# Design review: a minibinder against a bacterial cupin domain-containing protein

Target sequence: MKKVTFEEATVYEAPGHHDVVLRRFSGKDVTGAEKFWVGMSHFEPHGGAGWGYADNACEKVYYILEGQMTVKDATLKDVSKEEIDANLAKDPKYYEGHYWKLNVGDCFFMGPNEERYFENETDYAVKTLVIITYPGV

Starting binder, 71 residues: MEAFFRTLSSDELEDYFVYLYDEAMYYTRAGLSGSPEFDYYYENARLVIRILYEKFPDFDLDVEMLVSFEH

Backbone model:
Amino acid sequence: MKKVTFEEATVYEAPGHHDVVLRRFSGKDVTGAEKFWVGMSHFEPHGGAGWGYADNACEKVYYILEGQMTVKDATLKDVSKEEIDANLAKDPKYYEGHYWKLNVGDCFFMGPNEERYFENETDYAVKTLVIITYPGV
Amino acid sequence: MEAFFRTLSSDELEDYFVYLYDEAMYYTRAGLSGSPEFDYYYENARLVIRILYEKFPDFDLDVEMLVSFEH
């Protein structure tokens, strides 16, 4: 059994992430965990993760602790923000199942071969709890 | 590139992933994560990881790098 405080958490970086602080609280290098990794992402206003991918060996959970995260899936990869906003203005459910606003208490799951885009479109911070399985579990 | 990566051993695939990951991080730190160069390195890193786990499902990749990449 091991306690890791917020101050003891490992700060790290990830590809495509900007205006964000990433912290690892549990994992092989921190707690000796063998099954899954736990961290927290602190997105500054207008910070983001860009496109992130779950390969066929990993599952991911993002749980919203603070703020509102904007999420889109890969079907929207070549769709501009302007087109997205225009279509949502006409029908708020136009992209149902492909576009989300995640609020405090929401849980977002990614299965294998799924791709997502994260952006904090607000003027407030967004904090997410992150859980990622190791391959082979 | 896929056909080529599928010919590689687990150690060679890991070496390619490390290279591609480091290049993607270079462009990320430079504020160029929207660039064609970033897309090239990131998408090939994804392809290598997919092939690595298809061929070697119990492979023990570096966990800091894996979690960072999969984030």

The site combined a target loop spanning Tyr12 to His17, strand residues including Trp37 and Lys60, and loops around Asp55 and Pro135. Binder helices 2 and 3 gathered around target Pro15, while helix 4 and the terminal His71 reached target Trp37 and its neighbors.

All structures, and all verdicts on whether binding rose, fell or held, were computed rather than measured. Each round introduced mutations into the template, the best binder up to that point.

## Round 1

Valine went in place of Ile49 and lysine in place of Arg50, helix 3 residues that grazed target Asp55 and Asn56, respectively. The pair was predicted to be neutral, and the template stayed. Val49 still brushed target Asp55 and Lys50 had no lasting partner, suggesting that these conservative mutations had little to disturb.

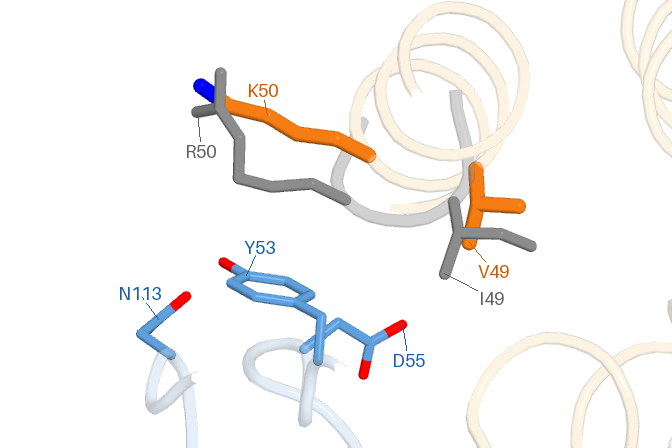
Ile49 to valine and Arg50 to lysine near target Tyr53, Asp55 and Asn113, with old side chains gray, new ones orange and target residues blue. Throughout, dashed lines are the polar contacts of just the one model drawn; a bond that most other predictions lack is treated as absent in the text.

## Round 2

Helix 4 received phenylalanine in place of Leu66, which lay against target Pro135, and isoleucine in place of Val67, which met target Trp37. This was a better predicted binder and became the template. Both contacts persisted, and Ile67 also reached target Ile132 and Tyr134. The larger side chains probably covered this hydrophobic patch more fully, though neither was tested alone.

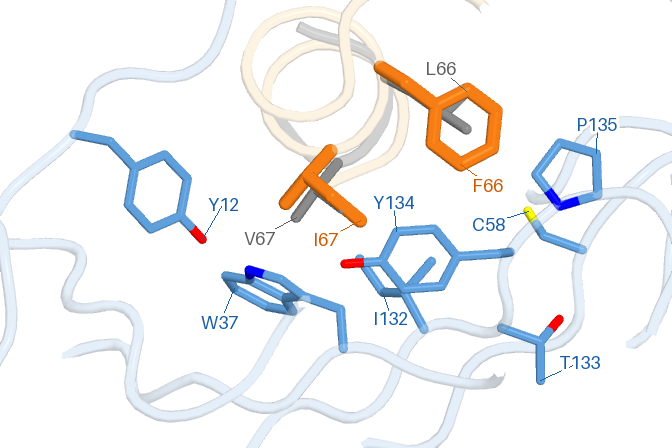
Leu66 to phenylalanine and Val67 to isoleucine, with target Trp37, Ile132, Tyr134 and Pro135.

## Round 3

Leucine was put in place of Glu43, near the like-charged target Glu115, and lysine in place of Glu64, then in light contact with target Arg24 and Asp29. Predicted to be deleterious, the pair was dropped. Leu43 found no partner, and binder Arg46 lost its salt bridge to target Glu115. That loss, or a positive lysine beside target Arg24, may have been responsible.

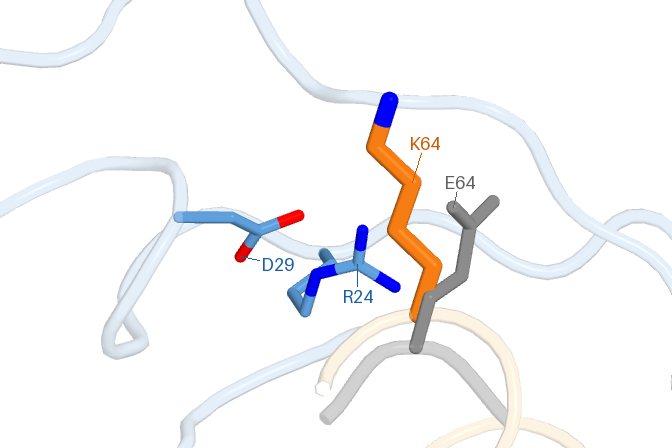
Glu64 to lysine, with target Arg24 and Asp29.

## Round 4

The mutations were tyrosine in place of Phe38, which rested on target Pro15 and Gly16, and methionine in place of Glu70, which formed a salt bridge with target Lys60 but also lay against the acidic Asp55. Together they were predicted to be beneficial and were carried forward.

Tyr38 added a hydrogen bond to the target's Gly16 backbone. Met70 lay against target Tyr53 and Asp55 and kept a backbone hydrogen bond to Lys60. The added bond, relief of charge repulsion, or both plausibly outweighed the lost salt bridge.

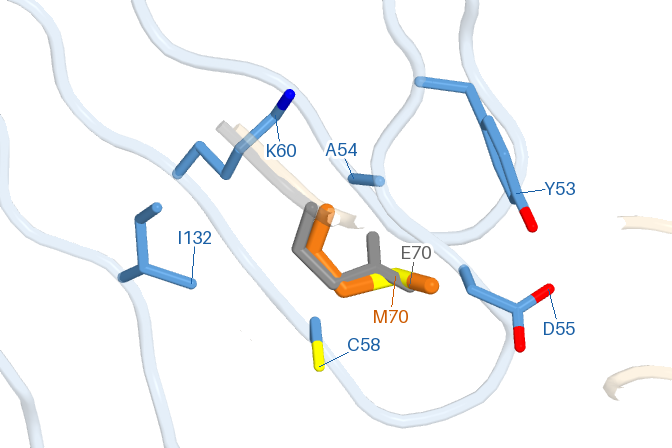
Glu70 to methionine, with target Tyr53, Asp55 and Lys60.

## Round 5

This round tried valine in place of Ala24, a helix 2 residue without a regular target partner, and leucine in place of binder Tyr53, which lay along target Asp55, Asn56 and Ala57. The predicted effect was neutral, so neither was kept. Val24 reached target Pro15 and Leu53 met target Ala57 and Pro135, but binder Tyr38 lost its Pro15 contact, perhaps cancelling any gain.

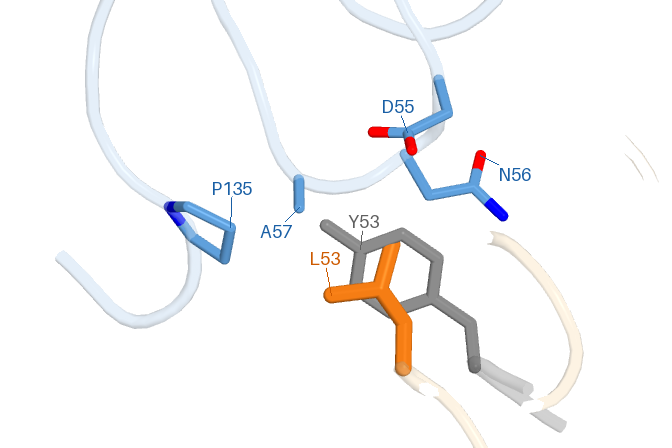
Binder Tyr53 to leucine, with target Asp55, Asn56, Ala57 and Pro135.

## Round 6

Arginine went in place of Tyr38, the partner of target Pro15 and Gly16, and tyrosine in place of Phe69, which touched target Tyr53. The result was a far poorer predicted binder and was discarded. Tyr69 gained a hydrogen bond to target Tyr53, but neither Arg38 nor binder Tyr42 now contacted target Pro15. Proline stacks well against aromatic rings, so losing that cover was a likely cost.

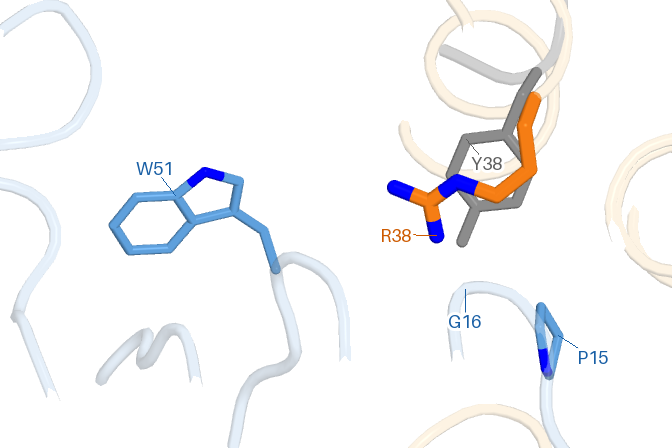
Tyr38 to arginine, with target Pro15, Gly16 and Trp51.

## Round 7

Leucine was again put in place of binder Tyr53, beside target Asp55 to Ala57, now with isoleucine in place of Leu61, a loop residue lacking a stable contact. This combination was predicted to be beneficial and became the template. Both new residues only skimmed the target around Pro135, while binder Met70 gained target Cys58. Such light contacts did not clearly explain the gain.

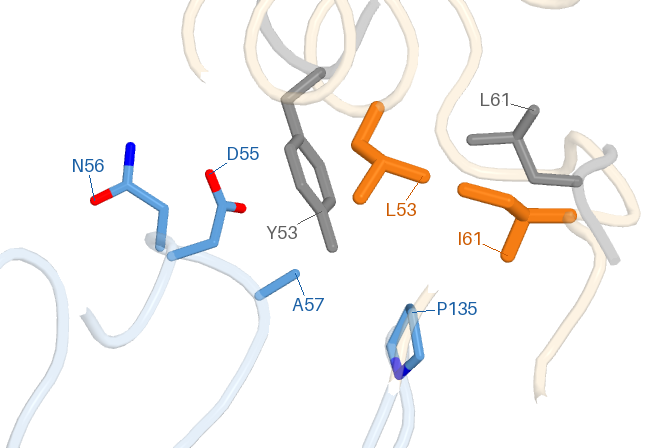
Binder Tyr53 to leucine and Leu61 to isoleucine, with target Asp55, Ala57 and Pro135.

## Round 8

The binder took leucine in place of Tyr21, which leaned on target Pro15, and glutamine in place of Glu64, which formed a salt bridge with target Arg24. The pair was predicted to be strongly deleterious and was rejected. The binder could not be placed reliably on the target, leaving no new contacts to interpret. Removing a ring and a charge pair may have loosened two separate parts of the interface.

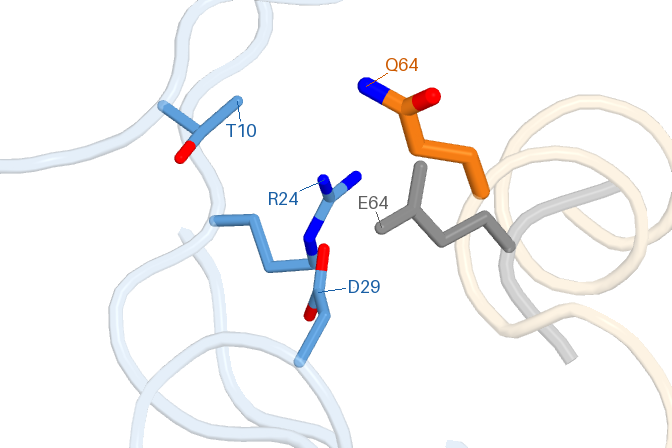
Glu64 to glutamine, with target Thr10, Arg24 and Asp29.

## Round 9

Serine in place of Arg29 accompanied glutamine in place of Glu64; the old residues made salt bridges to target Glu13 and Arg24, respectively. A far poorer predicted binder resulted, and the template stood. Again the bound arrangement was uncertain. The shared Gln64 cast suspicion on losing the acid, although it was never tried alone.

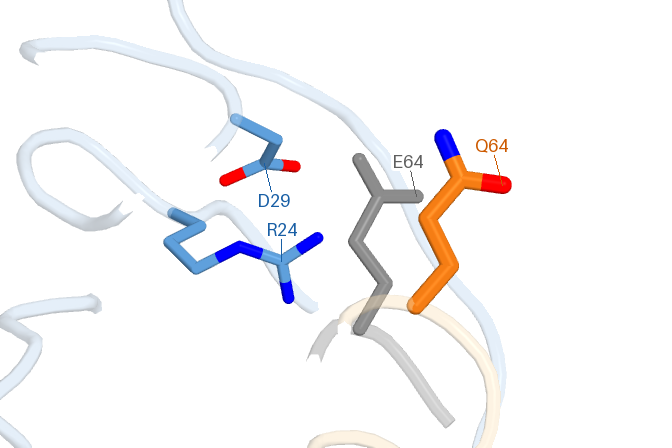
Glu64 to glutamine, with target Arg24 and Asp29.

## Round 10

Arginine was put in place of Ile49, which brushed target Tyr53 and Asp55, and alanine in place of Ser68, which hydrogen-bonded to the target's Glu13 backbone. The predicted effect was strongly deleterious, and neither was retained. Arg49 formed a salt bridge with target Asp55, and Ala68 touched target Tyr12. Losing the hydroxyl may have mattered, but its bond had also vanished in the neutral first round, so that explanation was incomplete.

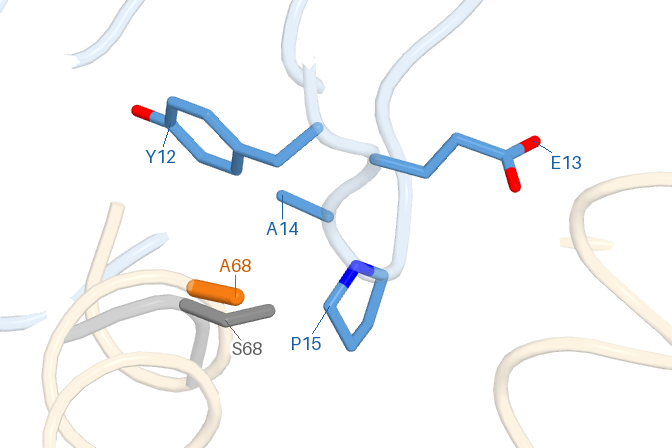
Ser68 to alanine, with target Tyr12 through Pro15.

## Round 11

Phenylalanine returned in place of Tyr38, which bonded to target Gly16, and arginine went in place of Met70, which touched target Tyr53, Asp55 and Cys58. This far poorer predicted binder was set aside. Phe38 kept its ring contacts without the hydrogen bond, while Arg70 retained only the backbone bond to target Lys60. Lost packing and a positive charge near that lysine probably added to the cost.

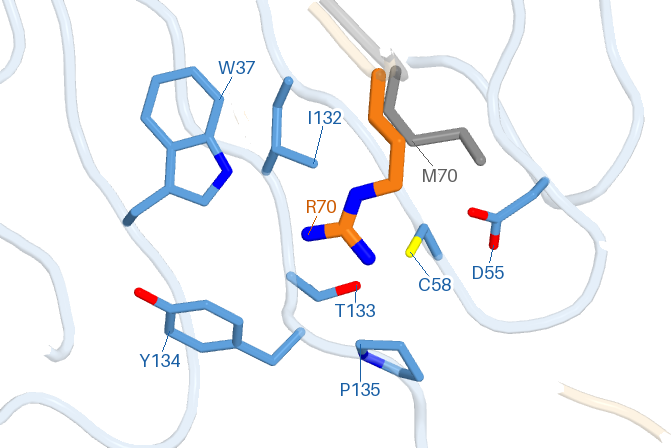
Met70 to arginine, with target Trp37, Asp55, Cys58 and Ile132.

## Round 12

The round placed serine in place of Tyr38, over target Pro15 and Gly16, and tyrosine in place of Phe66, against target Cys58 and Pro135. The mutations were predicted to be deleterious and were dropped. Ser38 made no lasting contact, presumably being too short to reach the loop, and Tyr66 kept only target Pro135. Either loss could have contributed.

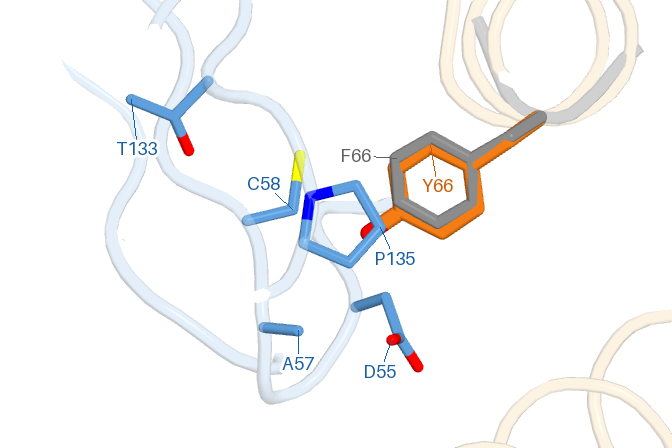
Phe66 to tyrosine, with target Asp55, Cys58 and Pro135.

## Round 13

Tryptophan went in place of Tyr42, which spanned target Pro15 and Tyr53, with alanine in place of Ser68, the partner of the target's Glu13 backbone. The variant was a much poorer predicted binder, leaving the template unchanged. Trp42 traded target Pro15 for Trp51, and Ala68 again met target Tyr12. The bulkier ring may have fitted badly, but Ala68, shared with round 10, was equally suspect.

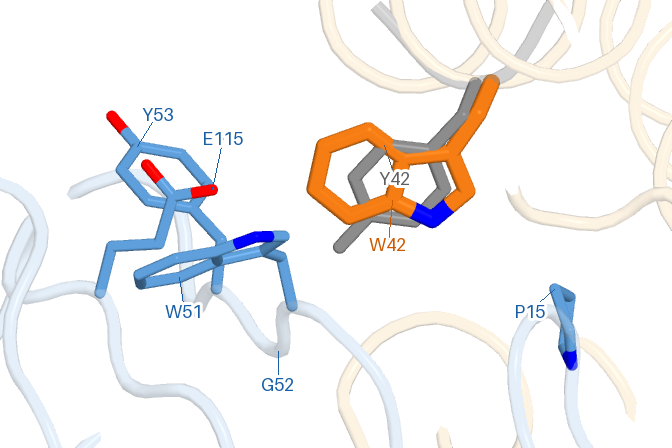
Tyr42 to tryptophan, with target Pro15, Trp51 and Tyr53.

## Round 14

Phenylalanine was tried in place of Met25, which ran along target Glu13 to Pro15, and methionine in place of Phe69, beside target Tyr53. Predicted to be strongly deleterious, the exchange was not kept. Phe25 held the same partners and Met69 shifted to target Pro15. Binder Tyr21 lost that proline and binder Arg46 lost its salt bridge, suggesting that the new shapes unsettled their neighbors.

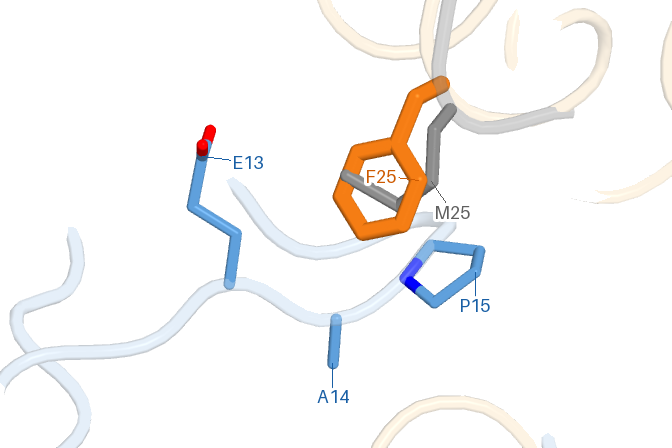
Met25 to phenylalanine, with target Glu13, Ala14 and Pro15.

## Round 15

Helix 2 received aspartate in place of Glu14 and arginine in place of Ala30, neither of which consistently touched the target. The design was a better predicted binder and became the template. The new residues also stayed off the interface, while binder Phe69 gained target Pro15. Direct contacts did not explain the result; an effect on the binder's charge or helix arrangement was possible.

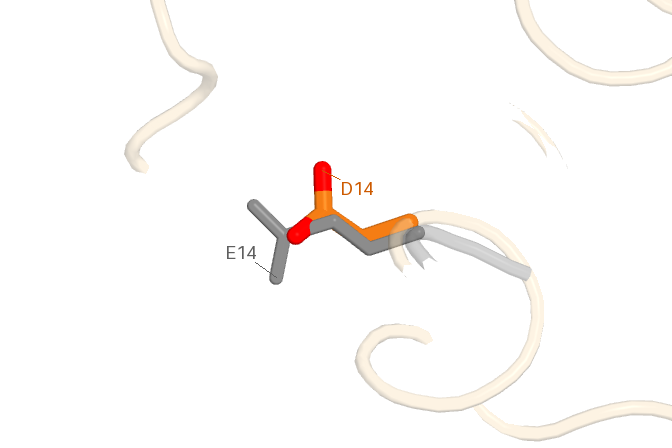
Glu14 to aspartate, with no target residue near enough to draw.

## Round 16

Leucine went in place of Ile67, which contacted target Trp37, Ile132 and Tyr134, and aspartate in place of His71, which nestled among target Tyr12, His17, Trp37 and Val130. The pair was predicted to be neutral and was not adopted. Leu67 kept the same partners, while Asp71 hydrogen-bonded to target Tyr12 and Tyr62 and preserved backbone bonds to Tyr62 and Arg116. The terminal residue's hold may therefore have depended substantially on its backbone.

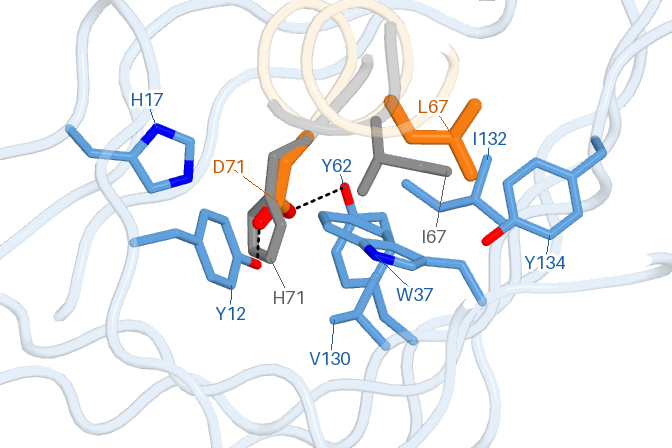
Ile67 to leucine and His71 to aspartate, with target Tyr12, Trp37, Tyr62 and Ile132.

## Round 17

Helix 4 took tyrosine in place of Glu64, the salt-bridge partner of target Arg24, and asparagine in place of Met70, which lay among target Tyr53, Ala54, Asp55, Cys58 and Ile132. This was a far poorer predicted binder, and the template remained. Tyr64 touched target Arg24 without pairing charges, and Asn70 bonded to the target's Asp55 backbone but lost Tyr53, Ala54 and Ile132. The new bond apparently could not offset those losses.

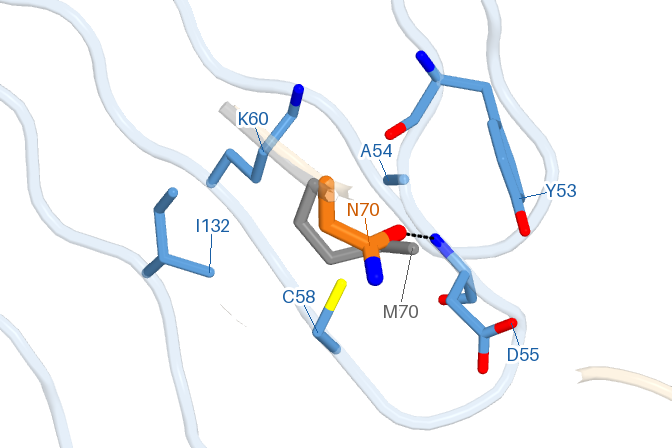
Met70 to asparagine, with target Tyr53, Asp55, Cys58 and Ile132.

## The final design

The best design came from round 15 and was a far better predicted binder than the start. It carried Asp14, Arg30, Tyr38, Leu53, Ile61, Phe66, Ile67 and Met70.

Final sequence: MEAFFRTLSSDELDDYFVYLYDEAMYYTRRGLSGSPEYDYYYENARLVIRILLEKFPDFDIDVEMFISFMH

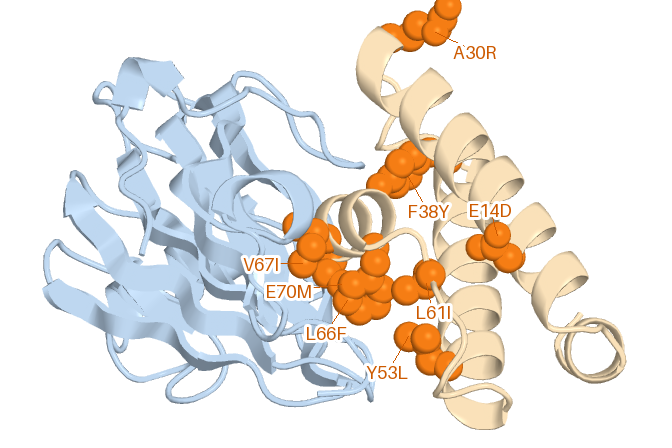
The final complex, with the target pale blue, the binder pale orange and mutated side chains as orange spheres.

## What this target wants from a binder

Because mutations came in pairs, preferences at single positions remained inferences. The predictions favored enclosing target Pro15 with binder Tyr21, Met25, Thr28, Tyr38, Tyr42 and Phe69, with Tyr38 also bonding to the target's Gly16 backbone. On helix 4 they favored hydrophobic side chains: phenylalanine at 66, isoleucine or leucine at 67, and methionine at 70. They also favored keeping binder Arg29, Arg46 and Glu64 opposite target Glu13, Glu115 and Arg24, along with serine at 68. Binder position 71 tolerated histidine or aspartate with its backbone bonds intact.

The predictions disfavored designs with a nonaromatic residue at binder position 38, bulkier residues at 25 or 42, no acid at 64, alanine at 68, or a charged or polar residue at 70. New hydrogen bonds or salt bridges generally did not rescue designs that gave up packing around target Pro15 or binder Met70.